Side-chain swaps in a nanobody designed against an acyl carrier protein

The target is an acyl carrier protein from Azohydromonas lata, possibly a single domain of the full protein. Its binding site is mostly helical, with some adjoining loops, and mixes hydrophobic and charged side chains. The binder is a nanobody (VHH). All structures and effects described here are predictions from a structural model and have not been verified by experiment.

Target sequence: MSSAGMQSCGHNEDGVEAGVEEIFREVLMAPALTLEPQMVTGDHERWDSMANVEILLACEARWGIEFRFAEIDAIRSVGDLVRAIRMARSRR

Starting nanobody sequence: QVQLVESGGGSVQAGGSLRLSCAASGYTDGSNVRAWFRQAPGKGDERVAVILTGRGKTNYADSVKGRFTISQDNAKNTVYLQMNSLKPEDTALYYCASLEPGEFFSFDMNWGQGTQVTVSS

Folding the sequences together gives this model.
């Protein structure tokens, strides 16, 4: 269920997965963090609702995108976030 | 549950300034996300400015950077939008929002009714 988005993208060459991991490490102050697609809010002690907003804004700045409200509502996991970034980039 | 009331809109000539206010009630104190959006005729909604109240971080649309400033008065549960060097293209219905966390990355948005800003050349 949650892993389908990561498999459908399969594009480590676009730098999205690595960039998202860098953003999480910075926002959560967790330089050793390794992201997995199934991870959700609360899987790290600093990962709360405010961190989520900071992560979304950092993603927008990093890739020059703006998430639509419906896209934000659909993000349930790290994998969903990666997919949402790729979709928003392709809309430009 | 959260009620948002905007004020401070009006008419101004290009180059002028306005300050919008958005007071919140029913709000549980703590780290929250507040934002200003605008709706211009014939255009979709534009996110103008965001403030993360607990962390003090702000974000702005490119179209307003350097001219608009979002700020907060935490004691009054109020956020402000200082708008300087106004242009006719800034004419819009301005409304504030608060983001209430949902599950995962989702958020429930609460909206005010908006305040009209009209900038004449």
């Amino acid at each position: 269920m949650s892993s389908a988005g990561m498999q459908s993208c399969g594009h480590n060459e676009d730098g999205v997965e690595a960039g998202v991991e860098e953003i999480f490490r910075e926002v959560l102050m967790a330089p050793a963090l390794t992201l997995e697609p199934q991870m959700v809010t609360g899987d790290h002690e600093r990962w709360d609702s405010m961190a989520n907003v900071e992560i979304l804004l950092a993603c927008e700045a990093r890739w020059g995108i703006e998430f639509r409200f419906a896209e934000i509502d659909a993000i349930r996991s790290v994998g969903d976030l990666v997919r949402a970034i790729r979709m928003a980039r392709s809309r430009r | 549950q959260v009620q948002l009331v905007e004020s401070g809109g009006g008419s101004v000539q290009a180059g002028g300034s306005l300050r919008l206010s958005c007071a919140a009630s029913g709000y549980t104190d703590g780290s929250n996300v507040r934002a200003w959006f605008r709706q211009a005729p014939g255009k979709g909604d534009e996110r103008v400015a965001v403030i993360l109240t607990g962390r003090g971080k702000t974000n702005y649309a490119d179209s307003v950077k350097g001219r608009f400033t979002i700020s907060q008065d935490n004691a009054k549960n109020t956020v402000y939008l200082q708008m300087n060097s106004l242009k006719p293209e800034d004419t819009a219905l301005y409304y504030c929002a608060s983001l209430e966390p949902g599950e995962f990355f989702s958020f429930d948005m609460n909206w005010g009714q908006g305040t009209q800003v009209t900038v004449s050349s």

Residues are numbered sequentially along each chain, without an antibody numbering scheme. At the start, the binder's CDR1 and CDR2 loops face the target's Met50, Val53, Glu54 and Leu57, while CDR3 spans the target from Asn52 to Arg76. Each step alters the binder and is compared with the running best, initially the starting design.

1. Phenylalanine 105 to tyrosine changes a CDR3 residue that rests against the target's Trp47, Asn52, Leu56 and Ile75 and shares a backbone hydrogen bond with Ile75. Introducing this swap decreases the predicted affinity. The variant has no reliable modelled pose, so its contacts are unknown. The added hydroxyl may be costly to bury in largely hydrophobic surroundings.

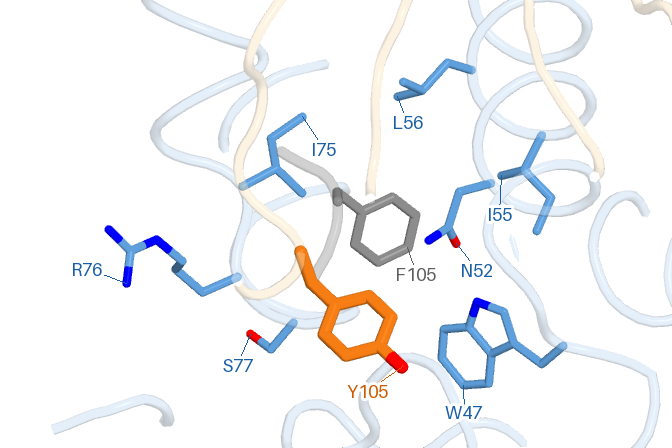
Phenylalanine 105 to tyrosine, overlaid on the earlier pose near the target's Trp47, Asn52, Leu56 and Ile75, with the old side chain gray, the new one orange and target residues blue. These views use one predicted model apiece and draw its polar contacts as dashes; a bond that most other predictions lack is treated as absent in the text.

2. Phenylalanine 104 to threonine removes a CDR3 ring that lies against the target's Val40 and Arg76, while the residue's backbone hydrogen-bonds to Asn52. The variant is predicted to perform on par with the running best and is not kept. Thr104 retains the Asn52 bond and the Arg76 contact but loses Val40, which suggests that the ring is dispensable.

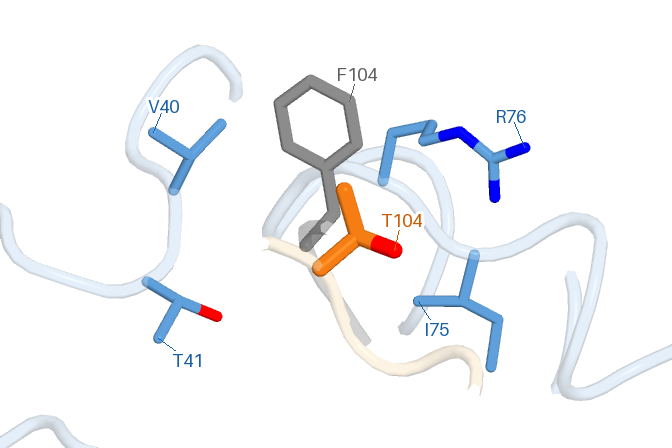
Phenylalanine 104 to threonine, beside the target's Val40, Thr41 and Arg76.

3. Phenylalanine 104 to leucine and phenylalanine 105 to leucine replace both rings, the first touching the target's Val40 and Arg76, the second its Trp47, Asn52, Leu56 and Ile75. With these swaps, the binder's predicted hold loosens. No dependable pose emerges. Step 2 points to position 105 as the likelier cause, with leucine filling less space than the ring, but the swaps are not separated.

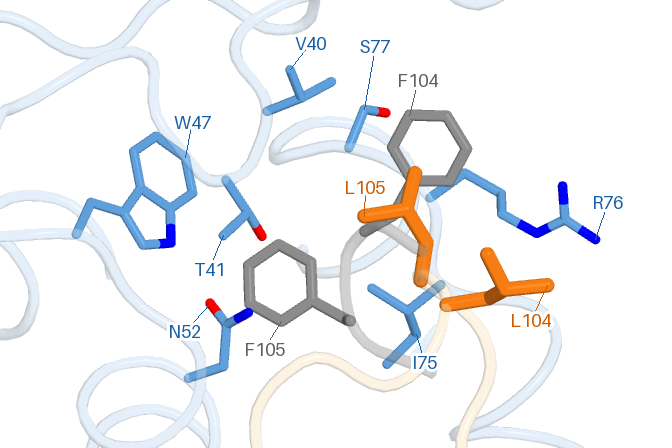
Phenylalanines 104 and 105 to leucine, overlaid on the earlier pose near the target's Val40, Trp47, Asn52 and Ile75.

4. Arginine 55 to glycine removes a CDR2 side chain that forms salt bridges with the target's Asp48 and Glu54 and leans on Met50. If this swap goes ahead, the running best is expected to remain the better binder. The variant cannot be placed on the target with confidence. Losing a positive charge opposite an acidic patch is a likely reason.

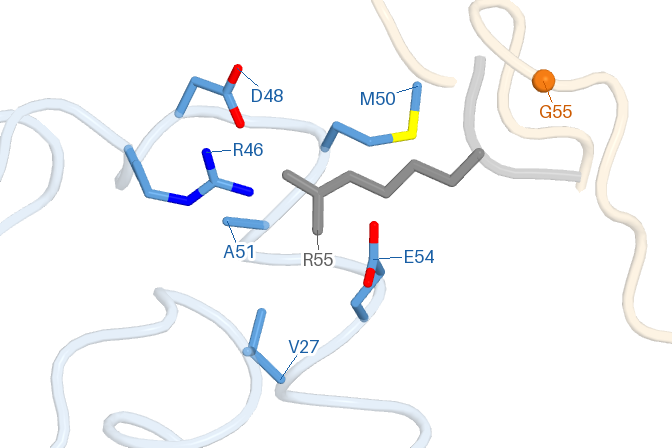
Arginine 55 to glycine, facing the target's Asp48, Met50 and Glu54.

5. Glycine 54 to serine adds a small side chain where CDR2 only grazes the target's Met50. The swap is expected to leave binding as it is, and is not kept. Ser54 makes the same marginal contact, so its hydroxyl apparently finds nothing useful to do.

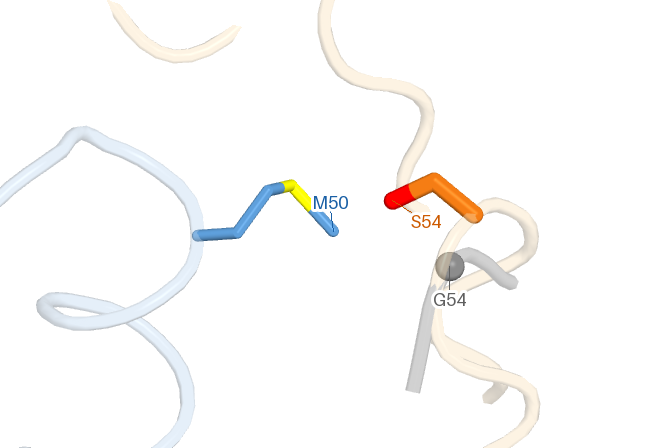
Glycine 54 to serine, near the target's Met50.

6. Valine 33 to tyrosine enlarges a CDR1 residue seated against the target's Met50 and Val53. Introducing it lowers the predicted affinity. The pose becomes uncertain, perhaps because a large ring cannot fit where valine already meets the helix.

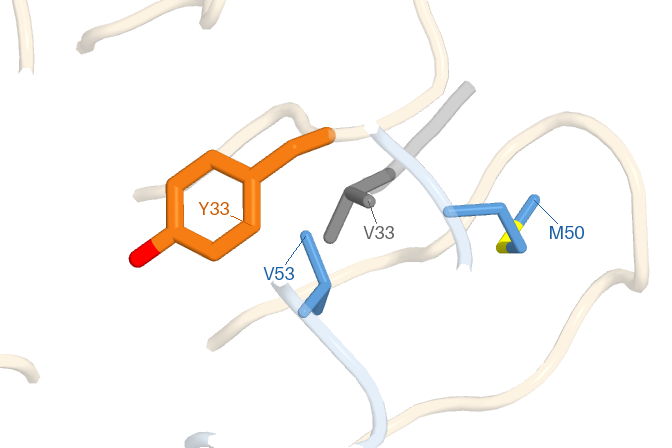
Valine 33 to tyrosine, against the target's Met50 and Val53.

7. Arginine 55 to aspartate accompanies phenylalanine 104 to isoleucine. The arginine pairs with the target's Asp48 and Glu54, and the phenylalanine touches its Val40 and Arg76. This variant is predicted to perform worse than the running best. No reliable pose is available, but repulsion between the binder's Asp55 and the acidic patch would agree with step 4. The isoleucine's share is unknown.

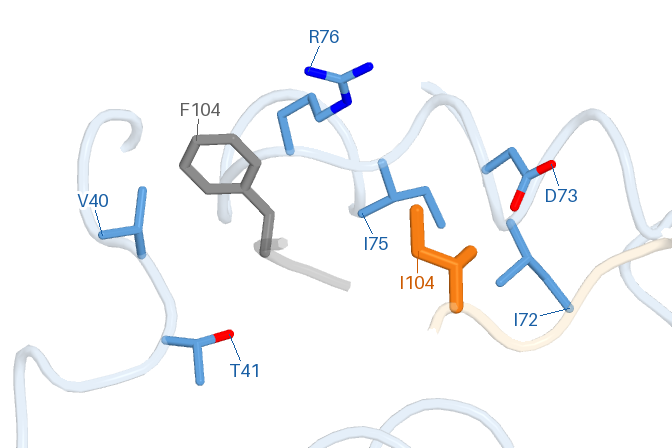
Phenylalanine 104 to isoleucine, overlaid on the earlier pose near the target's Val40, Ile75 and Arg76.

8. Glycine 102 to leucine and phenylalanine 105 to tryptophan both alter CDR3. The glycine has no stable contact, and the phenylalanine sits among the target's Trp47, Asn52, Leu56 and Ile75. With these swaps, the predicted hold tightens, and the variant becomes the running best. Trp105 keeps those neighbours and reaches the target's Phe24, Ile55 and Leu81, though the backbone bond to Ile75 is gone. Leu102 only brushes the target's Ser49. The indole probably fills a hydrophobic pocket more completely, although this step cannot apportion the gain.

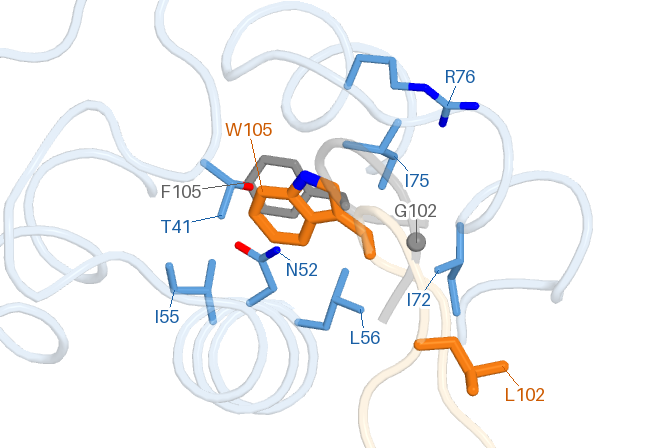
Phenylalanine 105 to tryptophan and glycine 102 to leucine, with the target's Asn52, Ile55, Leu56 and Ile75.

9. Serine 31 to aspartate, in CDR1, comes with methionine 109 to lysine, in CDR3. The serine skims the target's Met50, and the methionine has no lasting contact in the running best. If both go ahead, the running best is predicted to be outperformed, so both are carried forward. Asp31 settles against Met50, while Lys109 lies along the target's Phe69 and forms a salt bridge with its Asp73. Lysine's hydrocarbon stem and charged tip suit this pair, but either swap could be responsible.

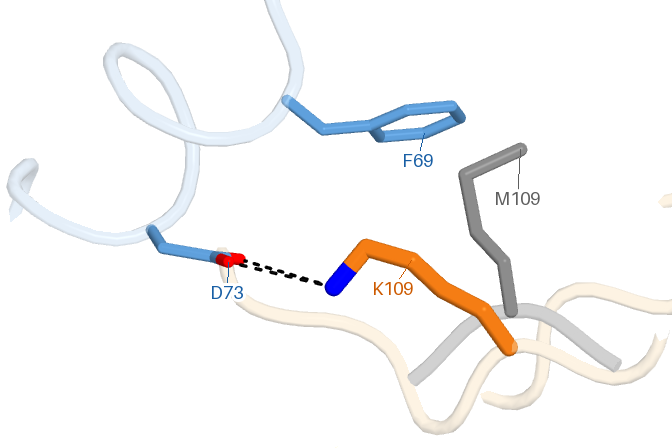
Methionine 109 to lysine, by the target's Phe69 and Asp73, with the old binder overlaid on the new pose.

10. Arginine 55 to tryptophan is paired with phenylalanine 104 to leucine. The arginine engages the target's Asp48, Met50 and Glu54, and the phenylalanine meets its Arg76 and, through the backbone, Asn52. The pair is expected to weaken binding. Trp55 scarcely reaches Glu54, and Leu104 keeps Arg76 but loses the Asn52 bond. Either loss could matter, and bulk seems a poor substitute for charge at position 55.

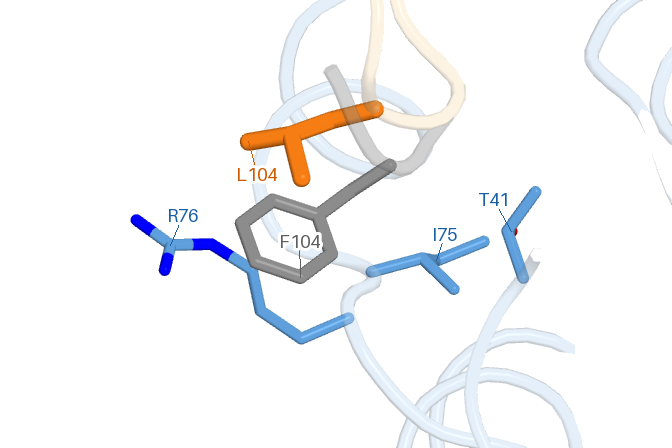
Phenylalanine 104 to leucine, beside the target's Thr41, Ile75 and Arg76.

11. Arginine 55 to valine and lysine 109 to arginine alter residues that form salt bridges, the first with the target's Asp48 and Glu54, the second with its Asp73. Introducing them decreases the predicted affinity. Val55 makes no steady contact, whereas Arg109 reproduces lysine's contacts with the target's Phe69 and Asp73. The charge lost at position 55 is therefore the more plausible cause.

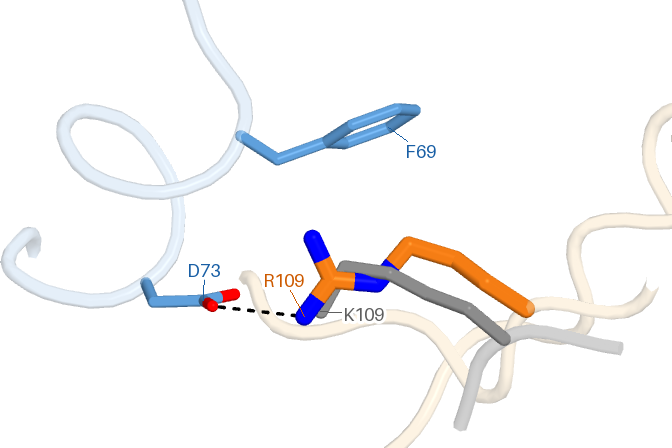
Lysine 109 to arginine, by the target's Phe69 and Asp73.

12. Glutamate 103 to proline changes a CDR3 residue with no persistent target contact. The variant is predicted to perform better than the running best and replaces it. Pro103 also stays clear of the target, but the binder's Pro101 gains the target's Met50 and Val53, and the binder's Phe107 regains Phe69. The Lys109 salt bridge to the target's Asp73 lapses. Proline may stiffen the loop in a favorable shape, and removing a negative charge may help near an acidic surface.

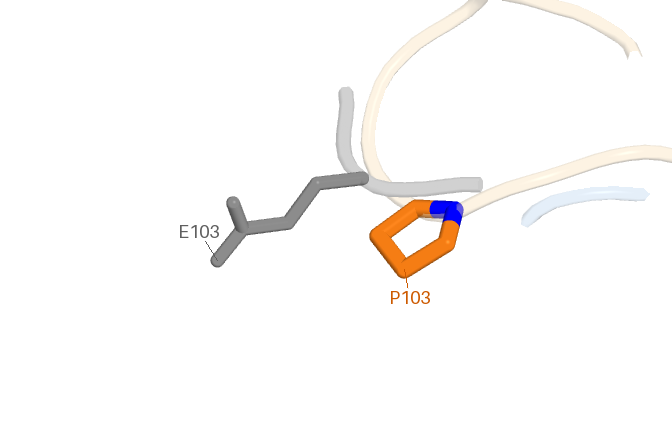
Glutamate 103 to proline, with no target residue close enough to be drawn.

13. Valine 50 to isoleucine, in CDR2, joins proline 101 to isoleucine, in CDR3. The valine is just within reach of the target's Leu57, and the proline rests on its Ser49, Met50 and Val53. With these swaps, the predicted hold loosens sharply. Ile50 now presses on Leu57 and Ile101 keeps proline's partners, while the binder's Asn59 and Ser106 lose the target's Leu57 and Asp73, respectively. These modest changes do not explain so large a drop, though a less constrained CDR3 may contribute.

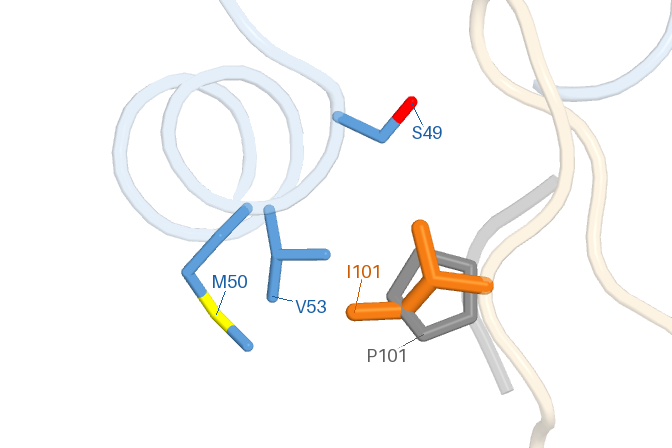
Proline 101 to isoleucine, against the target's Ser49, Met50 and Val53.

14. Phenylalanine 104 to glycine strips the side chain from a residue that touches the target's Arg76 and bonds through its backbone to Asn52. If this swap goes ahead, the running best is expected to be surpassed, and the glycine is adopted. Gly104 gives up Arg76 but keeps the Asn52 bond, and the binder's Ser106 now hydrogen-bonds to the target's Asp73. The backbone seems to be what counts here, and glycine may let the loop turn more easily.

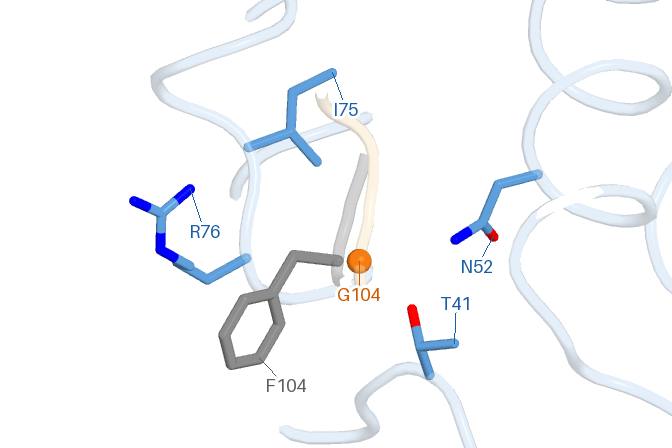
Phenylalanine 104 to glycine, near the target's Asn52, Ile75 and Arg76.

15. Leucine 52 to phenylalanine and arginine 55 to tyrosine put two rings into CDR2. The leucine covers the target's Met50, Val53 and Leu57, and the arginine pairs with its Glu54. The swaps are expected to weaken binding. Phe52 meets Glu54 and Leu57 but leaves Met50 and Val53, and Tyr55 forms no salt bridge. The binder's Asp31, Val33 and Phe37 also lose contacts, suggesting a shifted fit on top of the lost charge.

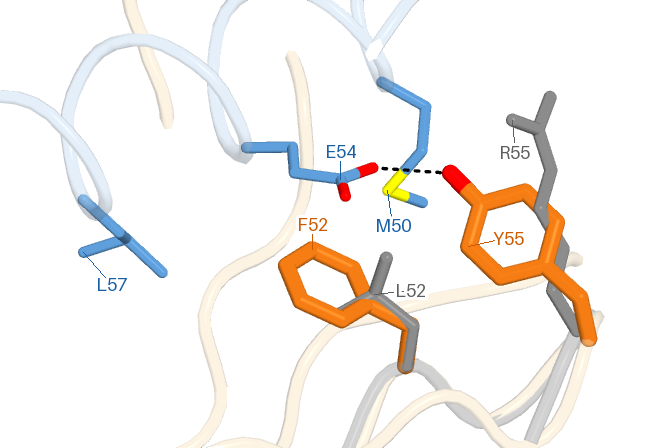
Leucine 52 to phenylalanine and arginine 55 to tyrosine, facing the target's Met50, Glu54 and Leu57, with the old binder overlaid on the new pose.

16. Proline 101 to methionine changes a residue that now touches only the target's Val53. Introducing it reduces the predicted affinity. Met101 reaches the target's Ser49 and Met50 as well, so contacts do not account for the result. Together with step 13, this suggests that proline's value lies in shaping the loop.

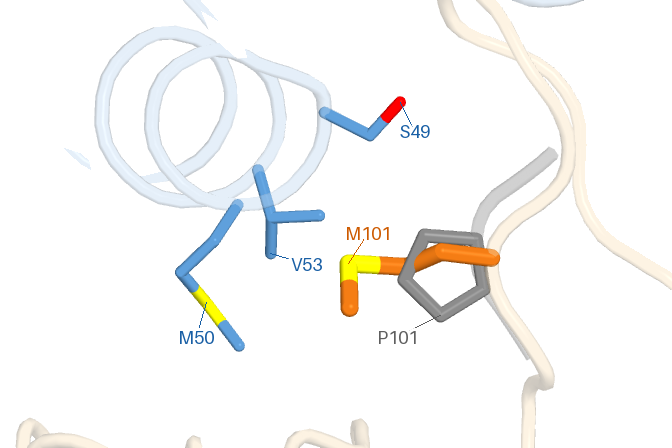
Proline 101 to methionine, against the target's Ser49, Met50 and Val53.

17. Tryptophan 105 to phenylalanine restores the original ring. The tryptophan contacts the target's Phe24, Asn52, Ile55, Leu56, Ile75 and Leu81 and hydrogen-bonds to Thr41. The variant is predicted to perform worse than the running best. Phe105 keeps only Asn52, Leu56 and Ile75. This single swap isolates tryptophan's benefit, which probably comes from fuller packing and the hydrogen bond.

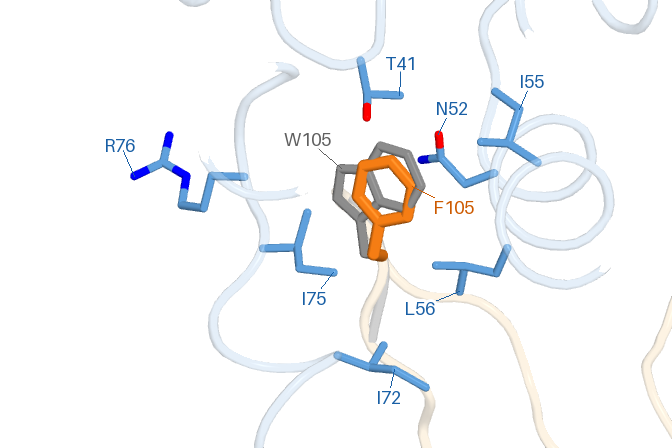
Tryptophan 105 to phenylalanine, among the target's Thr41, Ile55, Leu56 and Ile75.

18. Serine 106 to threonine adds a methyl group to a CDR3 residue hydrogen-bonded to the target's Asp73. With this swap, the predicted hold loosens. Thr106 touches Asp73 without bonding to it, and the binder's Trp105 loses the target's Phe24. The branch may misdirect the hydroxyl and unsettle the neighbouring indole.

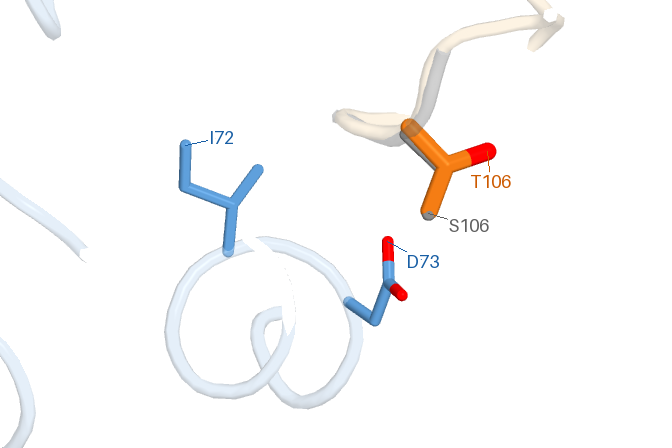
Serine 106 to threonine, beside the target's Ile72 and Asp73.

19. Leucine 52 to valine is combined with glycine 104 to serine. The leucine lies on the target's Met50, Val53 and Leu57, and the glycine's backbone bonds to its Asn52. If both go ahead, the running best is predicted to be roughly matched, and it stays in place. Val52 touches the same partners only lightly, and Ser104 preserves the backbone bond. A new salt bridge from the binder's Arg47 to the target's Glu66 may offset the thinner packing.

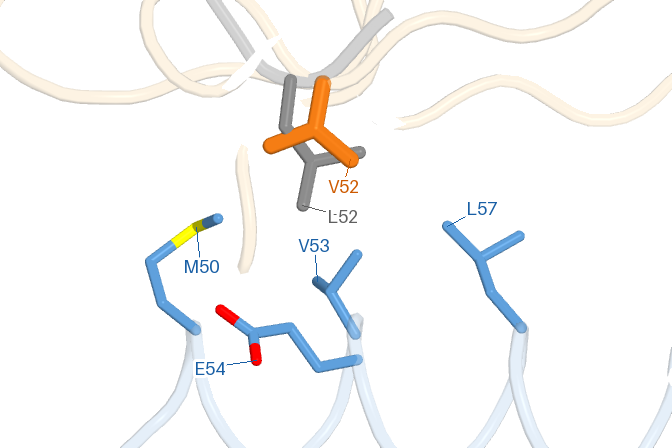
Leucine 52 to valine, facing the target's Met50, Val53 and Leu57.

The best design overall comes from step 14 and carries Asp31, Leu102, Pro103, Gly104, Trp105 and Lys109. It is predicted to bind far better than the starting design, with a confidently modelled interface.

Final nanobody sequence: QVQLVESGGGSVQAGGSLRLSCAASGYTDGDNVRAWFRQAPGKGDERVAVILTGRGKTNYADSVKGRFTISQDNAKNTVYLQMNSLKPEDTALYYCASLEPLPGWSFDKNWGQGTQVTVSS

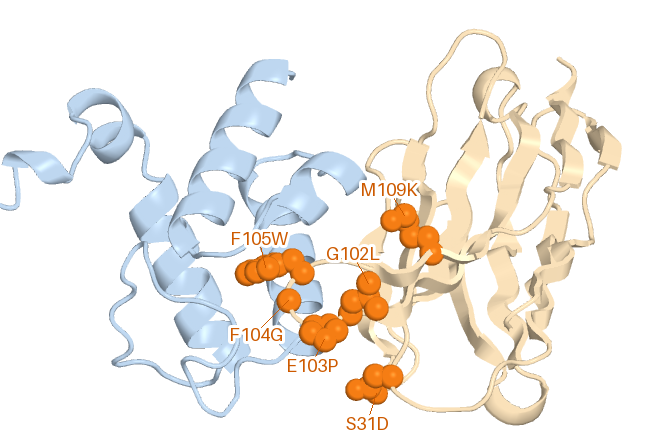
The final complex, with the target pale blue, the binder pale orange and the side chains that differ from the start as orange spheres.

Against this target, the predictions favor a tryptophan at binder position 105, filling the pocket lined by the target's Phe24, Ile55, Leu56, Ile75 and Leu81 and bonding to Thr41. Around it, they favor prolines at binder positions 101 and 103, a glycine at 104 whose backbone reaches the target's Asn52, and a serine at 106 for its Asp73. They also favor arginine at binder position 55, opposite the target's Glu54, since every variant lacking it fares worse.

In the final model, the binder's compact Val33 and Leu52 cover the helix around the target's Val53, and the binder's Lys109 rests on Phe69. The binder's Phe37, Phe107 and Trp111 also surround the target's Phe69, and its Arg47 pairs with Glu60, although these four are never swapped. The predictions disfavor tyrosine at binder position 33, neutral or acidic residues at 55, smaller side chains at 105 and threonine at 106, as well as trading Pro101 for a side chain that merely touches more of the target.